# Nanobody mutations against mouse Wdr54

The target is mouse WD repeat-containing protein 54 (Wdr54): MFRRERSIPLRSSAAALSNNLSVLQLPARDLTHFGVVHGPSAQLLSAAPEGVPLAQRQLHVKEGAGVSPPLITQVHWCVLPFRVLLVLTSHRGIQMYESDGSVMVYWHALDSGDASSVQAMFARGIAASVHFICVGTCSGRVLVFDIPAKGPNIVLSEELAGHQTPITDIATERAQGQDGVADMVTADDSGVLCVWRSGPEFTLLTRIPGFGVPCPSVQLWQGIVAAGYGNGQVRLYDASTGALHVQISAHARTISALDLAPEVGKLLSAAEDTFVHIWKLNRNPESGSIEVEHCHGECISDTQVCGARFCDPLGSSFAVTGYDLAEILRFGTV

Starting nanobody, numbered sequentially along the chain: EVQLLESGGGEVQPGGSLRLSCAASGFTFSSYEISWYRQAPGKQREWVSTIRSGGYTNYAESVKGRFTISRDNAKNTLYLQMSSLRAEDTAVYYCARHSDYWSLSTDHWGQGTLVTVKP

All structures and binding effects described here are computed, not measured.

## Arg52Glu and Leu104Thr

The starting nanobody is the first baseline, and it has no reliable pose from which to read contacts for Arg52 in CDR2 or Leu104 in CDR3. Binding-wise, this mutant is predicted to be just as poor. It also fails to settle on the target, and both mutations are dropped.

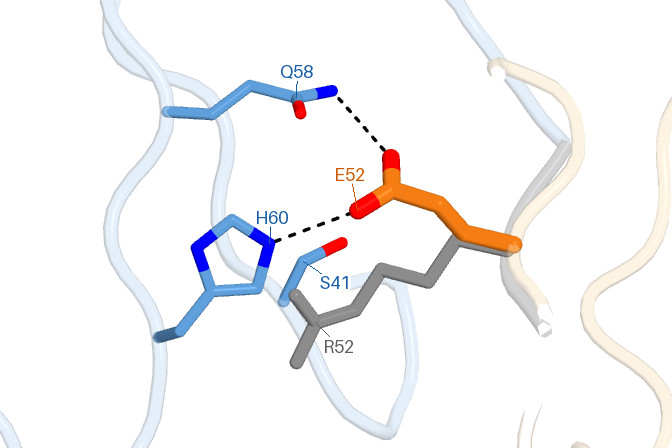
Arg52Glu with the old binder overlaid on the new pose, showing the old side chain in gray, the new one in orange and target Ser41, Gln58 and His60 in blue. Each close-up shows one of several predicted models, with close polar atoms joined by dashes; the description keeps to bonds found in a majority of the models.

## Tyr56Lys, His98Tyr and His108Tyr

Tyr56 in CDR2 and the CDR3 histidines 98 and 108 likewise have no assignable contacts. When these mutations enter the baseline, predicted binding improves greatly, and all three are carried forward.

A defined pose appears. Lys56 forms salt bridges with target Asp30 and Glu50, Tyr98 rests against target Arg29, and Tyr108 has no lasting contact. Charge pairing and an aromatic ring beside an arginine could both help, but their contributions are not separated.

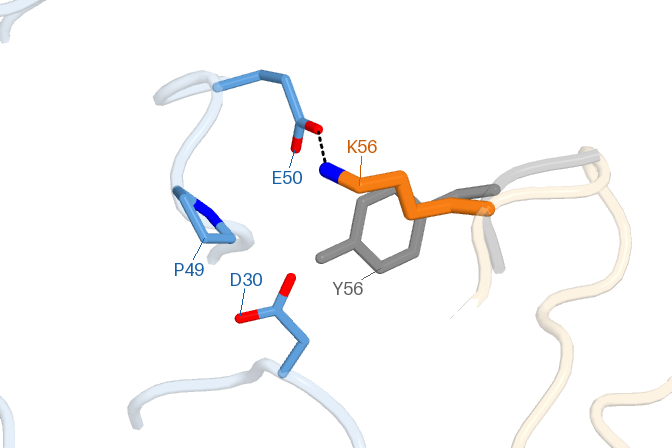
Tyr56Lys with target Asp30, Pro49 and Glu50.

## Tyr101Asn and Trp102Tyr

In CDR3, Tyr101 makes a backbone hydrogen bond to target Arg29 and touches target Leu54 and Ala55. Trp102 makes one to target His33 and lies against the target's His33, Leu44 to Ser46, Ala55 to Arg57 and Asp100. The mutant is predicted to be strongly affinity-lowering and is discarded. Its pose becomes uncertain, plausibly because the smaller side chains cannot cover this broad surface.

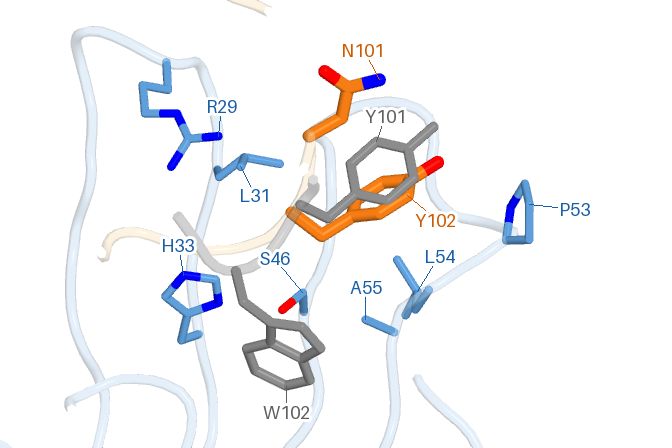
Tyr101Asn and Trp102Tyr with target residues including Arg29, His33, Leu54 and Ala55.

## Tyr98Gln and Asp100Gln

Both CDR3 residues meet target Arg29, Tyr98 by packing and the binder's Asp100 through a backbone hydrogen bond. This mutant is expected to bind far worse, so the baseline stays. No dependable pose remains. Losing the ring, the negative charge or both may make the loop a poorer partner for the arginine.

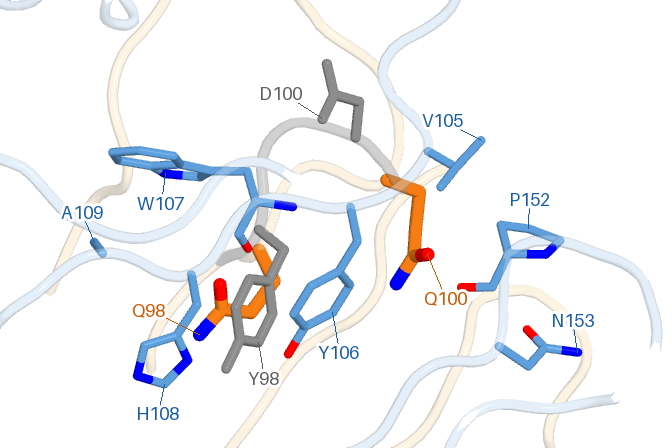
Tyr98Gln and Asp100Gln, old binder overlaid on the new pose, with target Val105 to Ala109, Pro152 and Asn153.

## Lys56His and Ser105Gly

Lys56 pairs with target Asp30 and Glu50, while Ser105 in CDR3 has no regular partner. The computed effect on binding is favorable, and the mutant becomes the baseline.

His56 replaces the salt bridges with a hydrogen bond to target Asp30, and binder Asn58 gains one to the backbone of target Ala28. Gly105 stays out of steady contact. The shorter histidine may let CDR2 sit better, or glycine may relax CDR3.

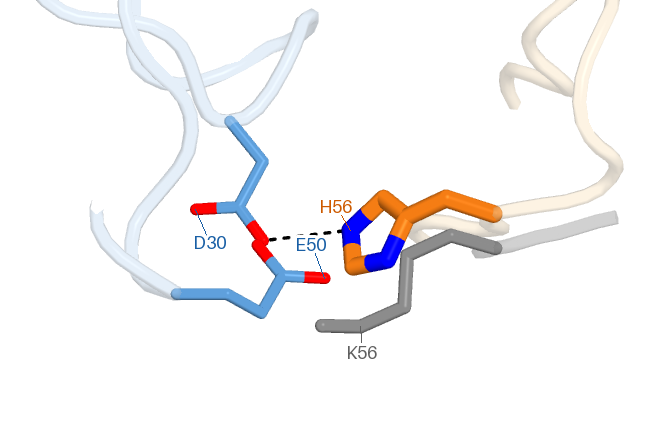
Lys56His with target Asp30 and Glu50.

## Gly105Glu and Thr106Met

Neither of these CDR3 residues consistently touches the target. Predicted binding is essentially unchanged, and the baseline is retained. The new side chains also find no partner, which probably explains the tolerance. Elsewhere, packing against target Asp30 passes from binder Asn58 to His56.

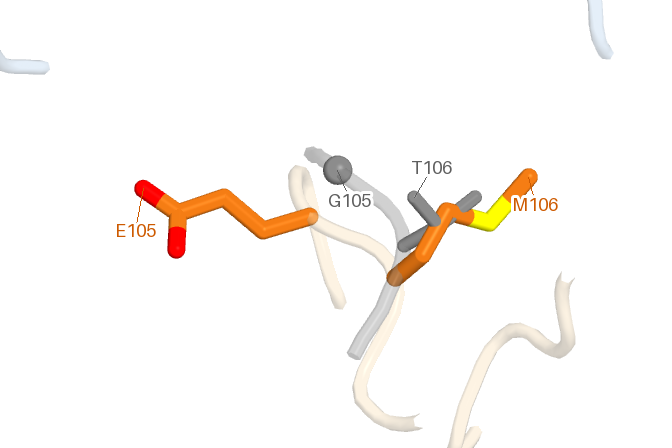
Gly105Glu and Thr106Met, with no target residue near enough to draw.

## Tyr108Val

Tyr108, at the end of CDR3, makes no lasting target contact. With valine in its place, modelled binding is about the same, so tyrosine stays. Val108 is equally uninvolved, although binder His56 gains packing against target Asp30. The ring at 108 appears dispensable.

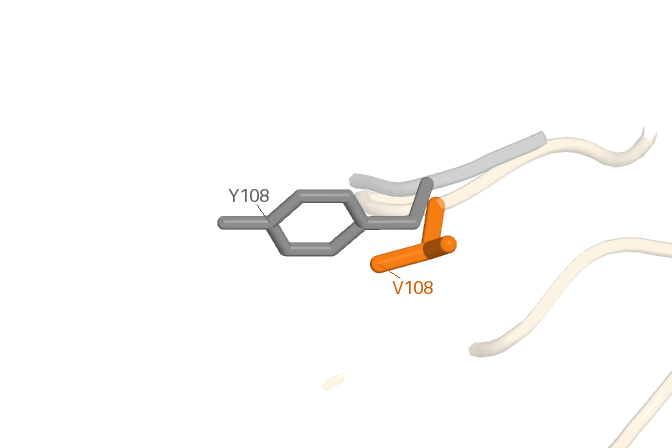
Tyr108Val, with no target residue in drawing range.

## Tyr98Ser and Leu104His

Tyr98 lies against target Arg29, and Leu104 against target Leu26, Val84 and Ser99. The prediction marks this mutant as strongly affinity-lowering, and it is not kept. The binder can no longer be placed reliably. Serine removes the ring beside the arginine, while histidine brings polarity to a largely hydrophobic patch; either could account for the loss.

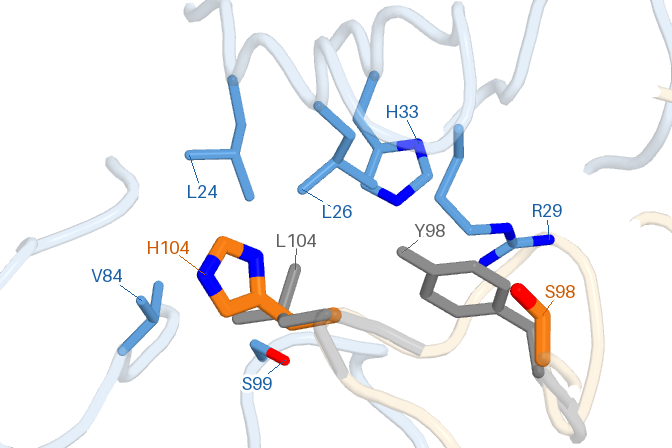
Tyr98Ser and Leu104His with target Leu24, Leu26, Arg29, His33, Val84 and Ser99.

## Thr50His, Gly105Glu and Thr106Met

Thr50 in CDR2 only grazes target Ala28, and Gly105 and Thr106 have no steady partners. This mutant is expected to bind better, and all three mutations join the baseline.

His50 now packs against target Arg29, while Glu105 and Met106 remain uninvolved. Packing against target Asp30 again shifts from binder Asn58 to His56. Because Gly105Glu and Thr106Met were neutral as a pair, the gain points to Thr50His, whose ring probably offers the arginine a surface that threonine cannot.

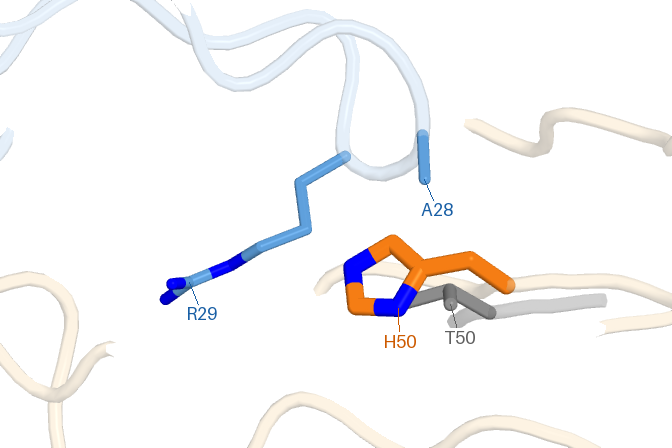
Thr50His with target Ala28 and Arg29.

## His50Thr, Leu104Met and Tyr108His

His50 contacts target Arg29, Leu104 sits on target Leu24, Leu26, Val84 and Ser99, and Tyr108 has no persistent contact. The computed effect is highly unfavorable, so the baseline stands.

Thr50 once more only brushes target Ala28, Met104 keeps leucine's partners, and His108 gains none. Binder Arg52 loses its salt bridge to target Glu50 and leans on target Leu54 instead. Losing that bridge and the His50 packing probably contributes, and methionine may fit less well despite touching the same residues.

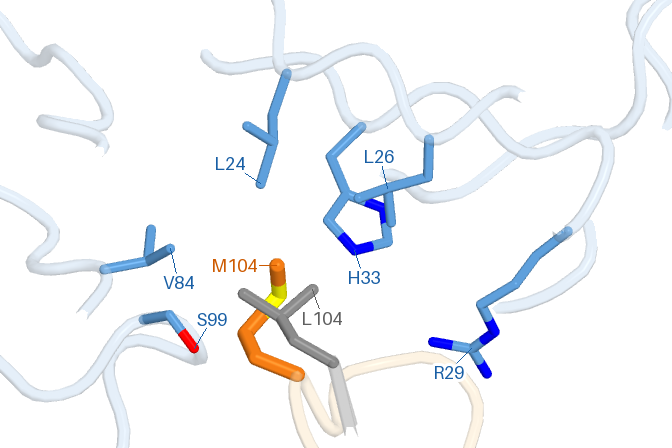
Leu104Met with target residues including Leu24, Leu26, Val84 and Ser99.

## Ser103Ala and Met106Leu

In CDR3, Ser103 hydrogen-bonds to target Arg29 through its backbone, while Met106 has no steady partner. Binding-wise, the mutant is predicted to be slightly improved, and it becomes the baseline. Ala103 keeps the bond, which needs no side-chain hydroxyl, and Leu106 adds no contact. The contacts do not explain this small gain.

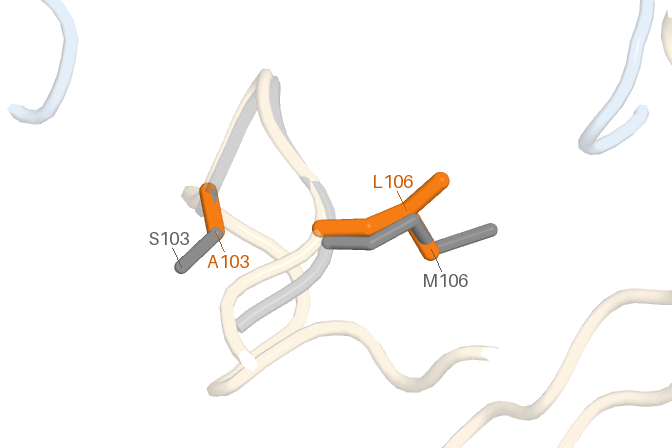
Ser103Ala and Met106Leu, with no target residue close enough to show.

## Asp100Glu, Tyr101Gln and Trp102Tyr

The backbones of binder Asp100 and Tyr101 bond to target Arg29. Tyr101 also touches target Leu54, and Trp102 covers the broad patch that includes target His33. When these mutations are introduced, predicted binding weakens sharply, and none is kept.

The pose is no longer well defined. Both mutants containing Trp102Tyr behave this way, suggesting that the large indole matters, but both also remove Tyr101.

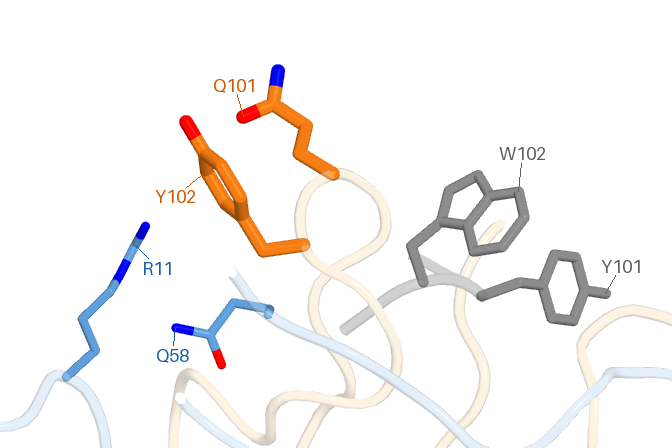
Tyr101Gln and Trp102Tyr, old binder overlaid on the new pose, with target Arg11 and Gln58.

## Glu33Trp

Binder Glu33 in CDR1 forms a salt bridge with target Arg29. The mutation is computed to be strongly affinity-lowering and is rejected. This change alone leaves the binder without a reliable pose. Tryptophan cannot pair with the arginine's charge as a carboxylate does, and its bulk may also crowd the site.

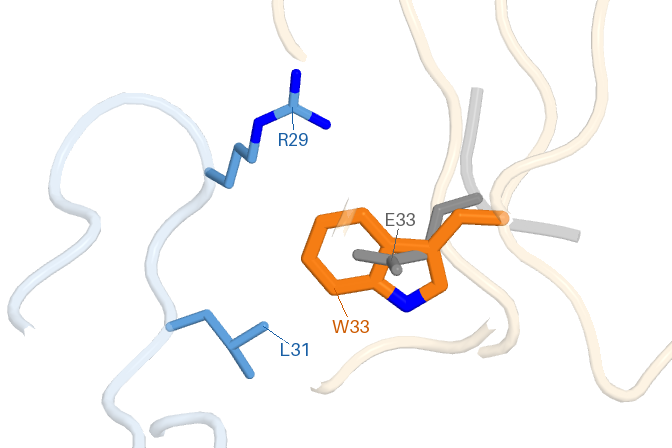
Glu33Trp with target Arg29 and Leu31.

## Ala103Ser, Leu106Met and Tyr108Val

Ala103 bonds to target Arg29 through its backbone, while Leu106 and Tyr108 lack steady contacts. This mutant is expected to bind slightly worse, and the baseline holds. Contacts at all three positions are unchanged and offer no explanation. Since Tyr108Val alone was neutral, the reversions at 103 and 106 probably give back the earlier small gain.

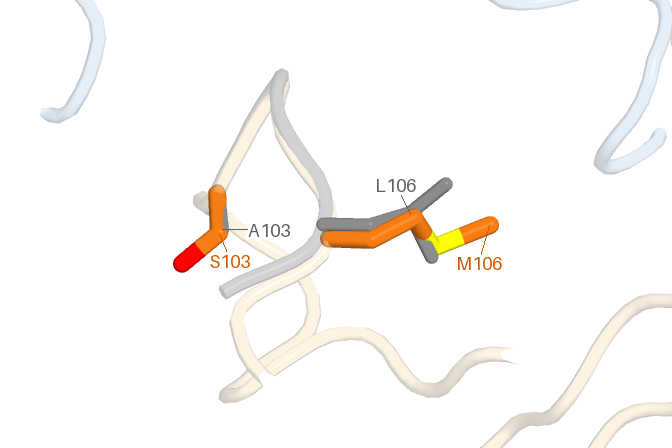
Ala103Ser and Leu106Met, with no target residue near enough to draw.

## Ala103Ser, Leu106Met and Tyr108His

Of the residues replaced, again only Ala103 engages the target, through its backbone bond to target Arg29. The modelled effect is slightly unfavorable, and the mutant is set aside. Ser103 keeps that bond, and the other two stay uninvolved. Histidine and valine thus behave alike at 108, suggesting that the large loss with His50Thr, Leu104Met and Tyr108His arises mainly at 50, 104 or both.

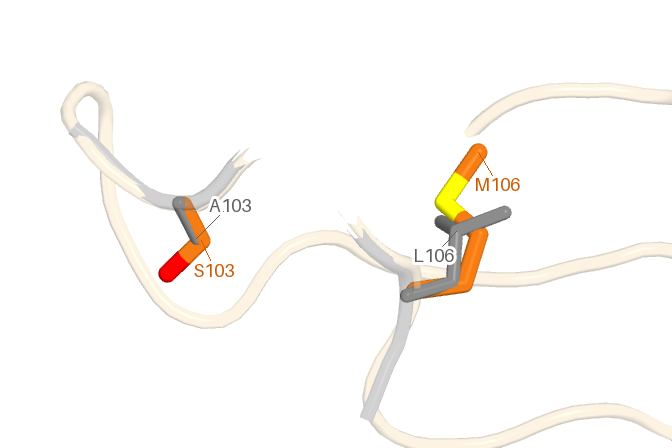
Ala103Ser and Leu106Met, with no target residue in drawing range.

## Ile34Met and Tyr108Val

Neither Ile34 in CDR1 nor Tyr108 holds a contact with the target. Predicted binding is essentially unchanged, so neither mutation is adopted. Met34 and Val108 form no steady contacts either, consistent with both positions lying outside the interface.

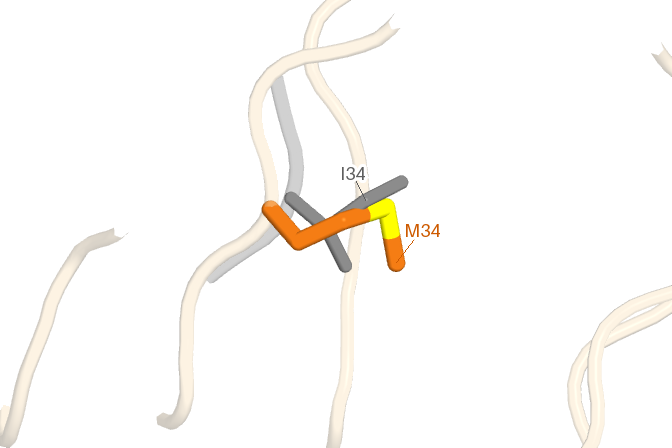
Ile34Met, with no target residue close enough to show.

## The final design and what the predictions favor

The best design overall is the baseline reached with Ser103Ala and Met106Leu. It carries Thr50His, Tyr56His, His98Tyr, Ser103Ala, Ser105Glu, Thr106Leu and His108Tyr, has a confidently modelled interface, and is predicted to bind far better than the start.

Final sequence: EVQLLESGGGEVQPGGSLRLSCAASGFTFSSYEISWYRQAPGKQREWVSHIRSGGHTNYAESVKGRFTISRDNAKNTLYLQMSSLRAEDTAVYYCARYSDYWALELDYWGQGTLVTVKP

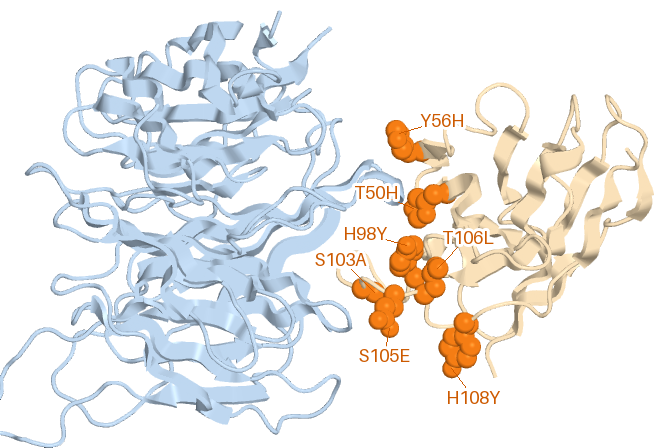
The whole final complex, with the target pale blue, the binder pale orange and side chains that differ from the start as orange spheres.

Above all, the predictions favor a binder that surrounds target Arg29. Binder Glu33 supplies the opposite charge, His50 and Tyr98 supply rings, and the backbone at 100, 101 and 103 supplies hydrogen bonds. The evidence is most direct for Glu33 and His50.

Polar CDR2 residues hold the same stretch of the target. Arg52 bonds to the backbone of target Arg29 and Asp30 and pairs with target Glu50, His56 bonds to target Asp30, and Asn58 bonds to the backbone of target Pro27 and Ala28. Framework Trp47 adds packing against target Ala28.

In CDR3, the predictions favor aromatic Tyr101 against target Leu54, large Trp102 across the patch around target His33, and hydrophobic Leu104 against target Leu24, Leu26 and Val84, though these positions are changed only in combinations. Binder positions 34, 105, 106 and 108 appear tolerant of the residues tried. The changes to avoid, by these predictions, are swapping the acid at 33 for a bulky neutral residue, removing the rings at 50 or 98, shrinking the aromatic pair at 101 and 102, and probably replacing Leu104.